The target is a bacterial mRNA interferase, with the sequence: MFKRGGIYSVNLAVEGEGAKEPCPCLVVSNNISNEFSPVVTIVPLSFSNMEKIYEFETFLPAPNNGLGKDAKISSHIIITIDKTKVVGERLGFLTKGLMEKVDKSLKFQLGL

The starting binder is an antibody Fv, with these heavy and light variable domains: VH: QVQLQESGPGLVKPSQTLSLTCSFSGFSLTTKYLGIGWIRQPSGKGLEWLAYIDSDDLKRYNPSLKSRLTISKDTSKNQVSLKITSVTAADTAVYFCAREIDQLFAYWGQGTLVTVSS VL: DIQMTQSTSSLSASVGDRVTITCRASQRIDEYVAWYQQKPGKAVKLLIYYASKLESGVPSRFSGSGSGTDYTLTISSLQQEDFATYFCQQNYDTVLTFGQGTKLEIK

Here is the predicted structure of the unmutated complex.
């Protein structure tokens, strides 16, 4: 069901916060974990400050993201969540080429 | 206004190196994740992707040709170069450059014919 | 490599006809298909991306559809300027591949 490279709506509710705003997030966990684990690891998409793309970010052009507008992928914000926090159906998928750029940004953030 | 123009030698002898230049305007490889790709078309045949390079100097090559291809950029001149070594008659084609965004090519040059002949 | 197959190399049609051109991928590509139009003496033109999204400035008579491995380009009412060669392309993989092309000729 969950696939690495898929974009999903995720409830990123903060502890004690009553309001829930689904955020588009990219699944970056491996597909073995995505199939068999109760959790999934994600990075969020951002739509602000689009003039500046840092090395821990990846530009996601509108044609390829299923959201209809340009975004950036925030590989410095790495979150493991319970799969029950994901709402609705998959919004989009990244190409292998774009996922390779995300992988570079993840390695940069993690010092690998 | 985005424009791309290929330049090349027209005629190349077998075993030589084919050098192509893409000169472009209306964008720069200093901004966002733009790139330049090279695609060729032998006479009466389909399109074959050769390589692309992006603003981060990420390079990708068609694996069937990888050992013979070199792509490079000169960002300050708005130019991208492609070299193909050890050419044969099979390399005779129209060569196009195109602006690449996530492996889509919305803007193409007009193409330049390269003939490999003795 | 992901192979893109356009089984029809040439298609004859008349102005006003509805034309469908097909493309099959050798594996699922999650709708990462683009369609291009090529006319002699003109730059290649992107028509459709993400299987069904119309590129800016492309007439609405062009449409794309499909999923999984099977994709189509449709021209709802063929115009004289639409006689050209059409290529599909997958942009899912890091190795990019085009279909062989379908030449649309006047009947």
């Amino acid at each position: 069901m969950f696939k690495r490279g898929g974009i999903y709506s995720v409830n990123l509710a903060v502890e004690g916060e009553g309001a829930k705003e689904p955020c588009p997030c990219l699944v970056v966990s491996n597909n073995i974990s995505n199939e068999f684990s109760p959790v999934v690891t994600i990075v969020p998409l951002s739509f602000s400050n689009m003039e500046k793309i840092y090395e821990f970010e990846t530009f996601l052009p509108a044609p390829n993201n299923g959201l209809g507008k340009d975004a950036k992928i925030s590989s410095h914000i790495i979150i493991t969540i319970d799969k029950t926090k994901v709402v609705g159906e998959r919004l989009g998928f990244l190409t292998k080429g774009l996922m390779e750029k995300v992988d570079k940004s993840l390695k940069f953030q993690l010092g690998l | 206004q985005v424009q791309l123009q290929e330049s090349g030698p027209g005629l190349v002898k077998p075993s030589q190196t084919l050098s192509l230049t893409c000169s472009f305007s209306g964008f720069s490889l200093t901004t966002k994740y733009l790139g330049i790709g090279w695609i060729r078309q032998p006479s009466g045949k389909g399109l074959e992707w050769l390589a692309y390079i992006d603003s981060d100097d990420l390079k990708r090559y068609n694996p069937s040709l990888k050992s013979r291809l070199t792509i490079s950029k000169d960002t300050s001149k708005n130019q991208v170069s492609l070299k193909i070594t050890s050419v044969t008659a099979a390399d005779t084609a129209v060569y196009f450059c195109a602006r690449e965004i996530d492996q889509l090519f919305a803007y193409w040059g007009q193409g330049t014919l390269v003939t490999v002949s003795s | 490599d992901i192979q893109m197959t356009q089984s029809t190399s040439s298609l004859s049609a008349s102005v006003g006809d509805r034309v469908t051109i097909t493309c099959r991928a050798s594996q699922r590509i999650d709708e990462y298909v683009a369609w291009y139009q090529q006319k002699p003496g003109k730059a290649v033109k992107l028509l459709i991306y993400y299987a069904s999204k119309l590129e800016s400035g492309v007439p609405s008579r062009f449409s794309g559809s499909g999923s999984g491995t099977d994709y189509t380009l449709t021209i709802s009412s063929l115009q004289q300027e639409d006689f050209a060669t059409y290529f599909c392309q997958q942009n899912y993989d890091t190795v990019l591949t085009f279909g062989q092309g379908t030449k649309l000729e006047i009947k």

Numbering runs sequentially along each chain rather than by an antibody scheme. Binder residues are marked heavy or light, and all others belong to the target. Structures and binding effects alike are predicted from modelled interfaces, and none is measured.

The site combines strand residues Phe59 and Phe93, a loop bearing Pro61, Pro63 and Asn64, and a helix that follows Thr95. Heavy Lys32 and Tyr33 rest on Phe59, while the third heavy-chain loop, CDR-H3, meets Pro61, Asn64, Thr95 and Leu98. The light chain covers Phe93 through Lys96. Along the helix, salt bridges join light Asp93 to Lys96, heavy Arg60 to Glu100, and heavy Asp54 to Lys101.

The variant with heavy L104T and light Y92H underperforms the starting design in predicted binding. Heavy Leu104, in CDR-H3, only grazes Pro63 and Asn64, while light Tyr92, in CDR-L3, lies against Lys96 and shares a main-chain hydrogen bond with it. Both replacements are smaller and more polar, but the variant has no reliable modelled pose, and neither can be blamed alone. The starting design remains the running best.

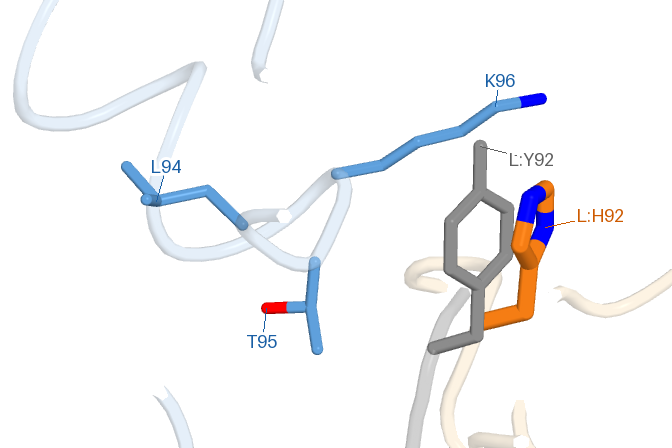
Light Y92H is shown beside target Leu94, Thr95 and Lys96, with the old side chain gray, the new one orange and the target's residues blue. In every panel, a dashed line is a polar contact in that particular model; the text goes by what most predictions agree on, which may be fewer bonds.

Should heavy D102M be made, recognition of the target is predicted to deteriorate. The CDR-H3 aspartate hydrogen-bonds to Asn64 and Thr95 and touches Leu98. Methionine cannot be placed with confidence, but its largely nonpolar side chain is probably a poor partner for those polar groups. The substitution is dropped.

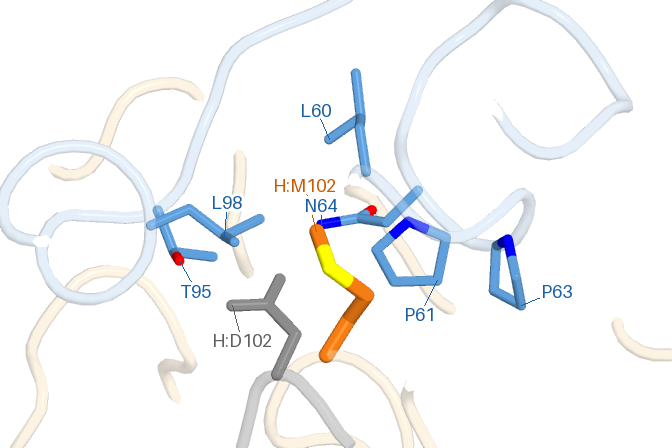
Heavy D102M is shown among target Pro61, Asn64, Thr95 and Leu98.

Weaker binding is computed for heavy D54L together with heavy D102N. Leucine removes the CDR-H2 charge that pairs with Lys101, while asparagine neutralizes the side chain facing Asn64 and Thr95, although it can still form hydrogen bonds. The resulting pose is uncertain, and the cost cannot be divided between the substitutions. Neither is kept.

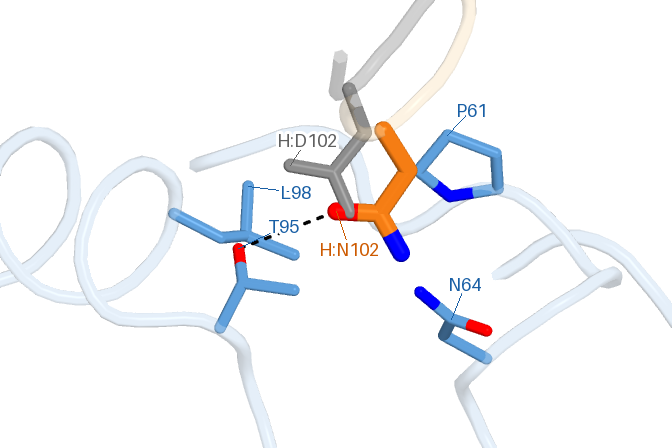
Heavy D102N is shown with target Pro61, Asn64, Thr95 and Leu98.

Predicted affinity after heavy I101F stands below that of the running best. The isoleucine, in CDR-H3, rests against the ring of Pro61. A larger, rigid aromatic group may fit this spot poorly, though there is no dependable pose to confirm it. Isoleucine stays.

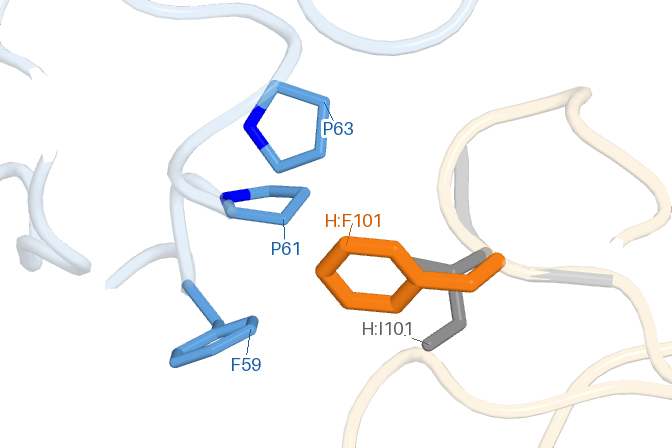
Heavy I101F, overlaid on the earlier design's pose, is shown near target Phe59, Pro61 and Pro63.

In this model, light D30E appears to leave the binder far better at binding the target. Aspartate at this CDR-L1 position touches Phe93. Glutamate keeps that contact and adds a salt bridge to Arg90, and elsewhere the backbone of heavy Ile101 gains a hydrogen bond to Asn64. Since the charge is unchanged, the likely advantage is reach: an extra methylene brings the carboxylate within range of the arginine. This variant becomes the running best.

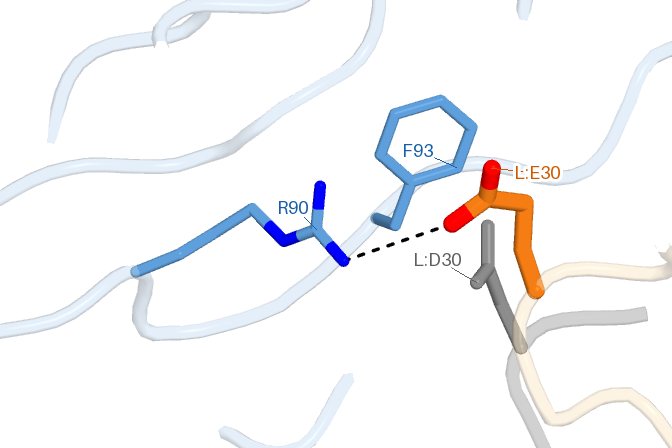
Light D30E is shown with target Arg90 and Phe93.

Should the binder carry light D93I, its affinity is expected to hold about steady. The CDR-L3 aspartate forms a salt bridge with Lys96, whereas isoleucine simply leans on that residue. Lysine offers a hydrocarbon stem as well as a charged tip, so one kind of contact may compensate for the other. The aspartate is retained.

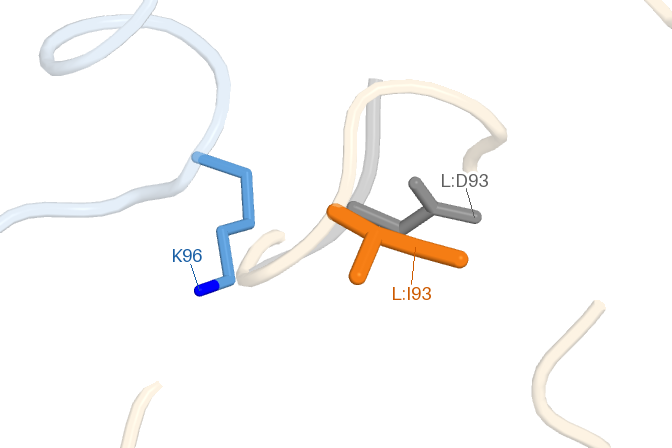
Light D93I is shown beside target Lys96.

The heavy R60K variant parallels the running best in predicted binding. Either side chain forms a salt bridge from CDR-H2 to Glu100 on the helix, which suggests that the shape of the positive group matters little here. Arginine stays.

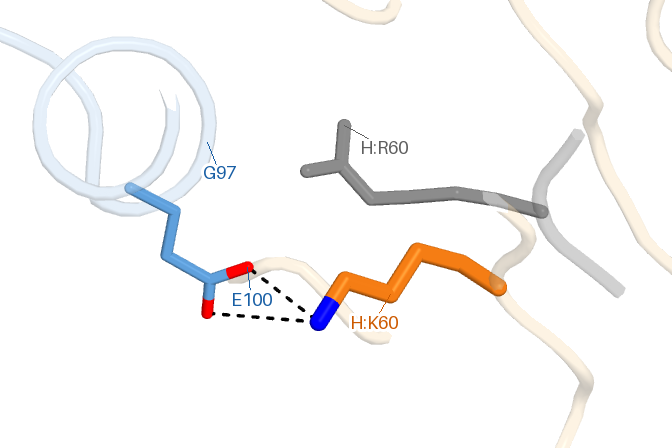
Heavy R60K is shown with target Gly97 and Glu100.

Should heavy F105P and light Y92L be made together, modelled recognition of the target improves greatly. Light Tyr92 touches Phe93, Thr95 and Lys96 in the running best. Leucine confines its packing to Phe93 and preserves the main-chain hydrogen bond to Lys96. Heavy position 105 makes no persistent target contact as either residue, yet its CDR-H3 neighbours engage more closely: heavy Asp102 settles against Thr95, and heavy Gln103 hydrogen-bonds to the backbone of Gly97. Proline restricts the main chain and may hold the loop in a favorable shape, but its contribution cannot be separated from that of the leucine. Both substitutions are carried forward.

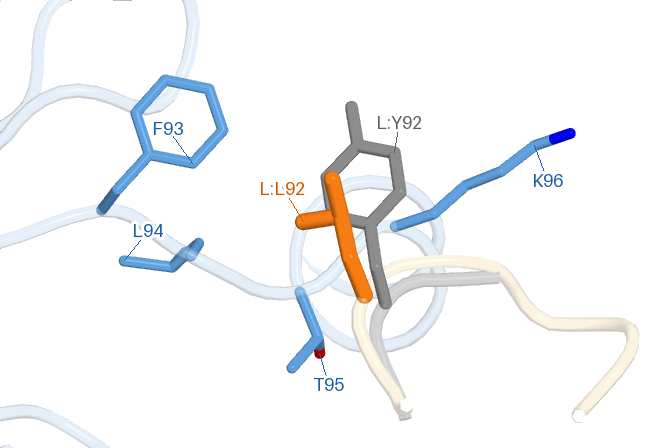
Light Y92L is shown along target Phe93, Leu94, Thr95 and Lys96.

Essentially unaltered binding is computed for heavy Y33E. The CDR-H1 tyrosine lies on Phe59, and glutamate touches both Phe59 and Pro61 without finding a charged partner. An aromatic ring seems dispensable for this contact, but the exchange brings no clear benefit and is not kept.

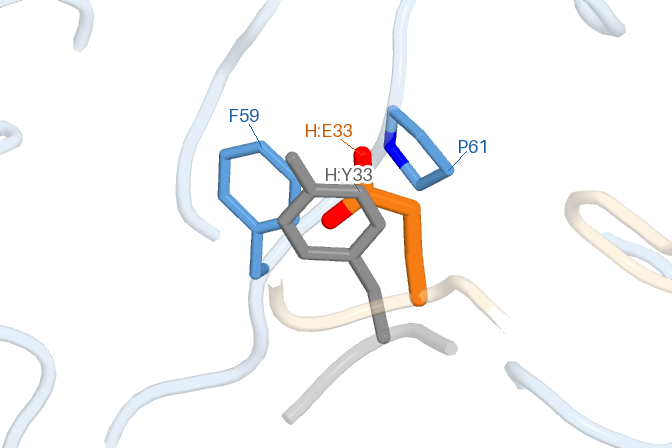
Heavy Y33E is shown with target Phe59 and Pro61.

Predicted affinity after light Y32L stands above that of the running best. The CDR-L1 tyrosine hydrogen-bonds to the backbones of Asn64 and Phe93 and lies across Phe93, Leu94 and Thr95. Leucine gives up those bonds and nestles against Asn64, Phe93 and Thr95.

The surrounding interface shifts as well. Heavy Asp102 now bonds to Asn64 through its side chain instead of its backbone, heavy Gln103 meets Thr95, and light Tyr50 meets Gly92. Heavy Asp54 loses its salt bridge to Lys101, and heavy Ile101 its backbone bond to Asn64. A compact aliphatic side chain plausibly lets the neighbouring loops seat better, outweighing the lost polar contacts. This variant becomes the running best.

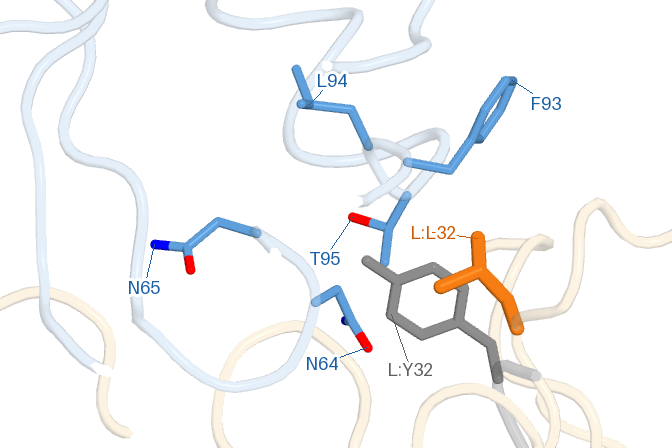
Light Y32L is shown among target Asn64, Phe93, Leu94 and Thr95.

In this model, light E31D appears to leave the binder no better or worse at binding the target. Both acids form a salt bridge from CDR-L1 to Arg90. Unlike light position 30, this one seems close enough for the shorter side chain to serve. Glutamate is retained.

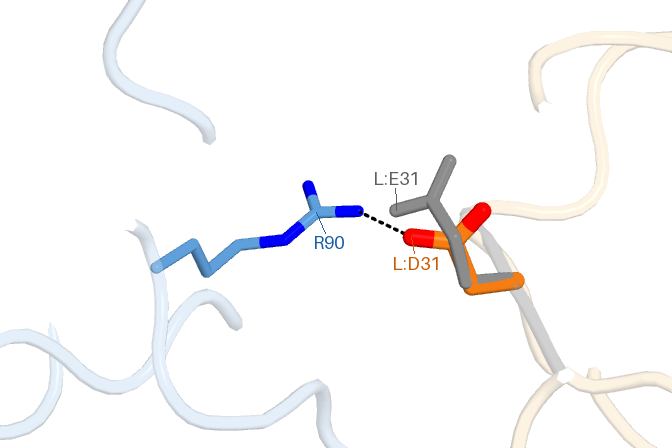
Light E31D is shown beside target Arg90.

Should the binder carry light Y49F, its computed affinity holds steady. This framework residue rests on Pro63 with or without its hydroxyl, so the ring presumably supplies the contact, as is common between aromatic residues and proline. The running best is unchanged.

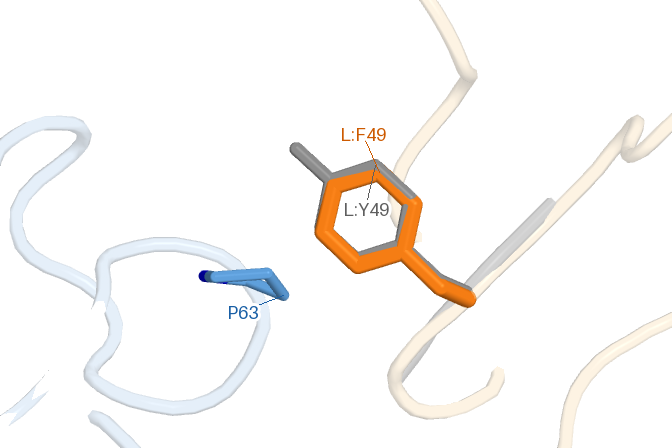
Light Y49F is shown beside target Pro63.

The variant with heavy D102N and light L32I roughly matches the running best in predicted binding. Like the aspartate, asparagine touches Pro61 and Leu98 and hydrogen-bonds to Thr95, and it also bonds to the backbones of Pro63 and Asn64. Isoleucine keeps the leucine's contacts with Phe93 and Thr95 but leaves Asn64. Nearby, heavy Leu104 reaches Asn64, light Tyr50 engages Gly66 and the Phe93 backbone, and light Tyr49 parts from Pro63. Heavy position 102 apparently can do without a charge in this setting, although the substitutions could be offsetting each other. Neither is adopted.

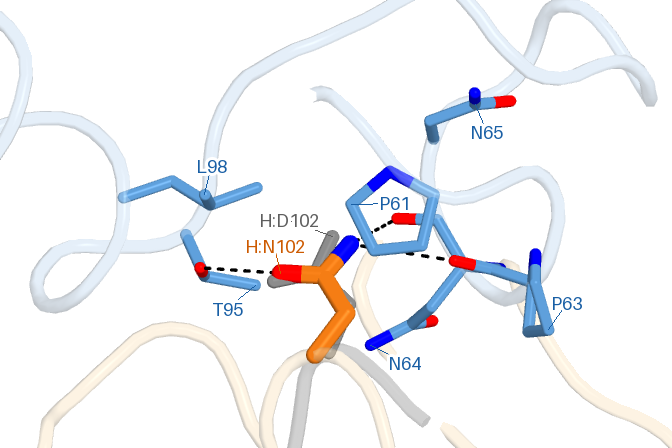
Heavy D102N is shown among target Pro61, Pro63, Asn64, Thr95 and Leu98.

Should heavy D102H be made, recognition is predicted to continue much as before. Histidine exchanges the aspartate's hydrogen bonds to Asn64 and Thr95 for bonds to the backbones of Pro61 and Pro63, and it lies against Leu60, Pro61, Asn65 and Leu98. Asn64 gains contact with heavy Leu104 and loses it with light Leu32. This part of the site seems to accept different polar arrangements, an option that methionine, tried in an earlier background, largely lacks. Aspartate stays.

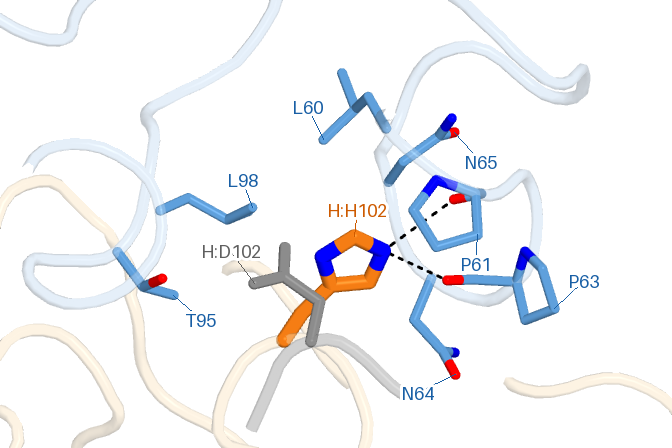
Heavy D102H is shown among target Leu60, Pro61, Pro63, Asn65 and Leu98.

Little change in binding is computed for heavy K32R with light L92F. In the running best, the CDR-H1 lysine has no lasting contact with the target, whereas arginine reaches Ile53 and Phe59 and hydrogen-bonds to the backbone of Met50. Phenylalanine reproduces the leucine's contact with Phe93 and its main-chain bond to Lys96. The contacts do not explain why the arginine's added interactions yield no net gain, and the pair is set aside.

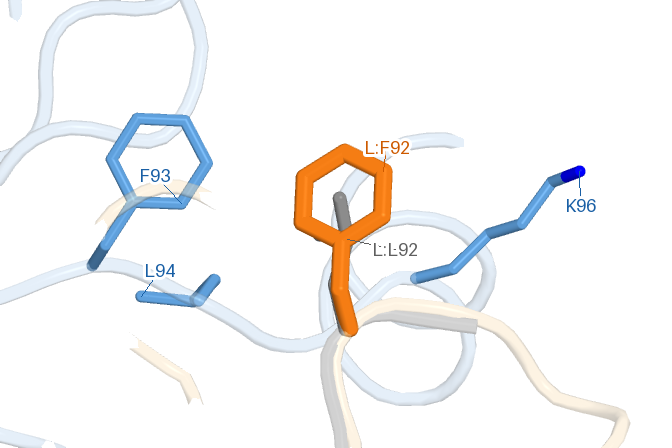
Light L92F is shown with target Phe93, Leu94 and Lys96.

Modelled affinity after light Y50T stands level with that of the running best. The CDR-L2 tyrosine touches Gly92, while the smaller threonine merely brushes Pro63 and Asn64. Light Leu32 loses contact with Phe93, and the backbone of heavy Asp102 gains a hydrogen bond to Asn64. These changes may balance out, and tyrosine is retained.

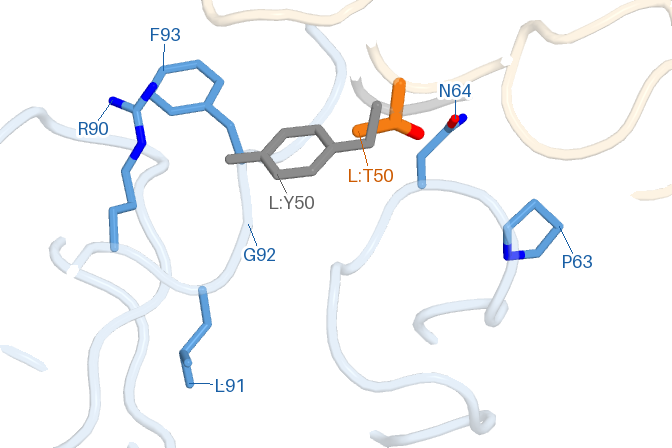
Light Y50T is shown near target Pro63, Asn64, Gly92 and Phe93.

The best design overall carries heavy F105P with light D30E, Y32L and Y92L. Its interface is modelled with confidence, and it is predicted to bind far better than the start. Its sequence is: VH: QVQLQESGPGLVKPSQTLSLTCSFSGFSLTTKYLGIGWIRQPSGKGLEWLAYIDSDDLKRYNPSLKSRLTISKDTSKNQVSLKITSVTAADTAVYFCAREIDQLPAYWGQGTLVTVSS VL: DIQMTQSTSSLSASVGDRVTITCRASQRIEELVAWYQQKPGKAVKLLIYYASKLESGVPSRFSGSGSGTDYTLTISSLQQEDFATYFCQQNLDTVLTFGQGTKLEIK

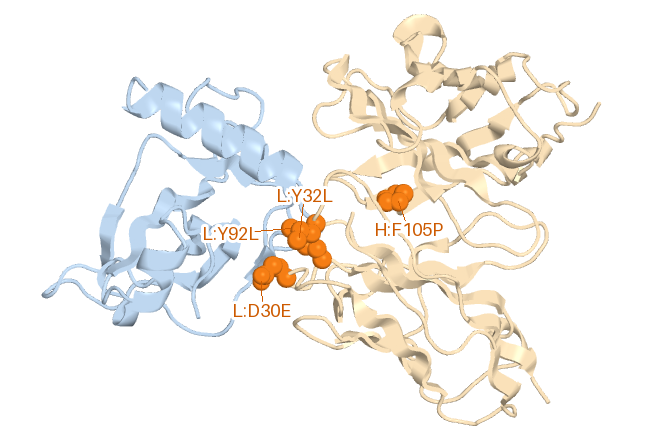
The whole final complex is shown with the target pale blue, the binder pale orange and the side chains that differ from the start as orange spheres.

Against this target, the predictions favor a binder that holds Pro61 to Asn64 and Arg90 to Leu98 with CDR-H3 and the light-chain loops. Arg90 calls for acids that can reach it: glutamate at light 30, and either acid at light 31. The surface around Phe93 and Thr95 suits a compact aliphatic residue at light 32. Leucine at light 92, with its main chain bonded to Lys96, is favored in combination with proline at heavy 105. At the centre, the models prefer isoleucine at heavy 101 against the target's prolines, and a hydrogen-bonding side chain at heavy 102, where aspartate and histidine serve about equally.

Heavy 33 and 60 and light 49, 50 and 93 tolerate the replacements tried, without predicted gain. The predictions argue against phenylalanine at heavy 101 and methionine at heavy 102. They also disfavor heavy L104T with light Y92H, and heavy D54L with heavy D102N, though those warnings apply only to the pairs.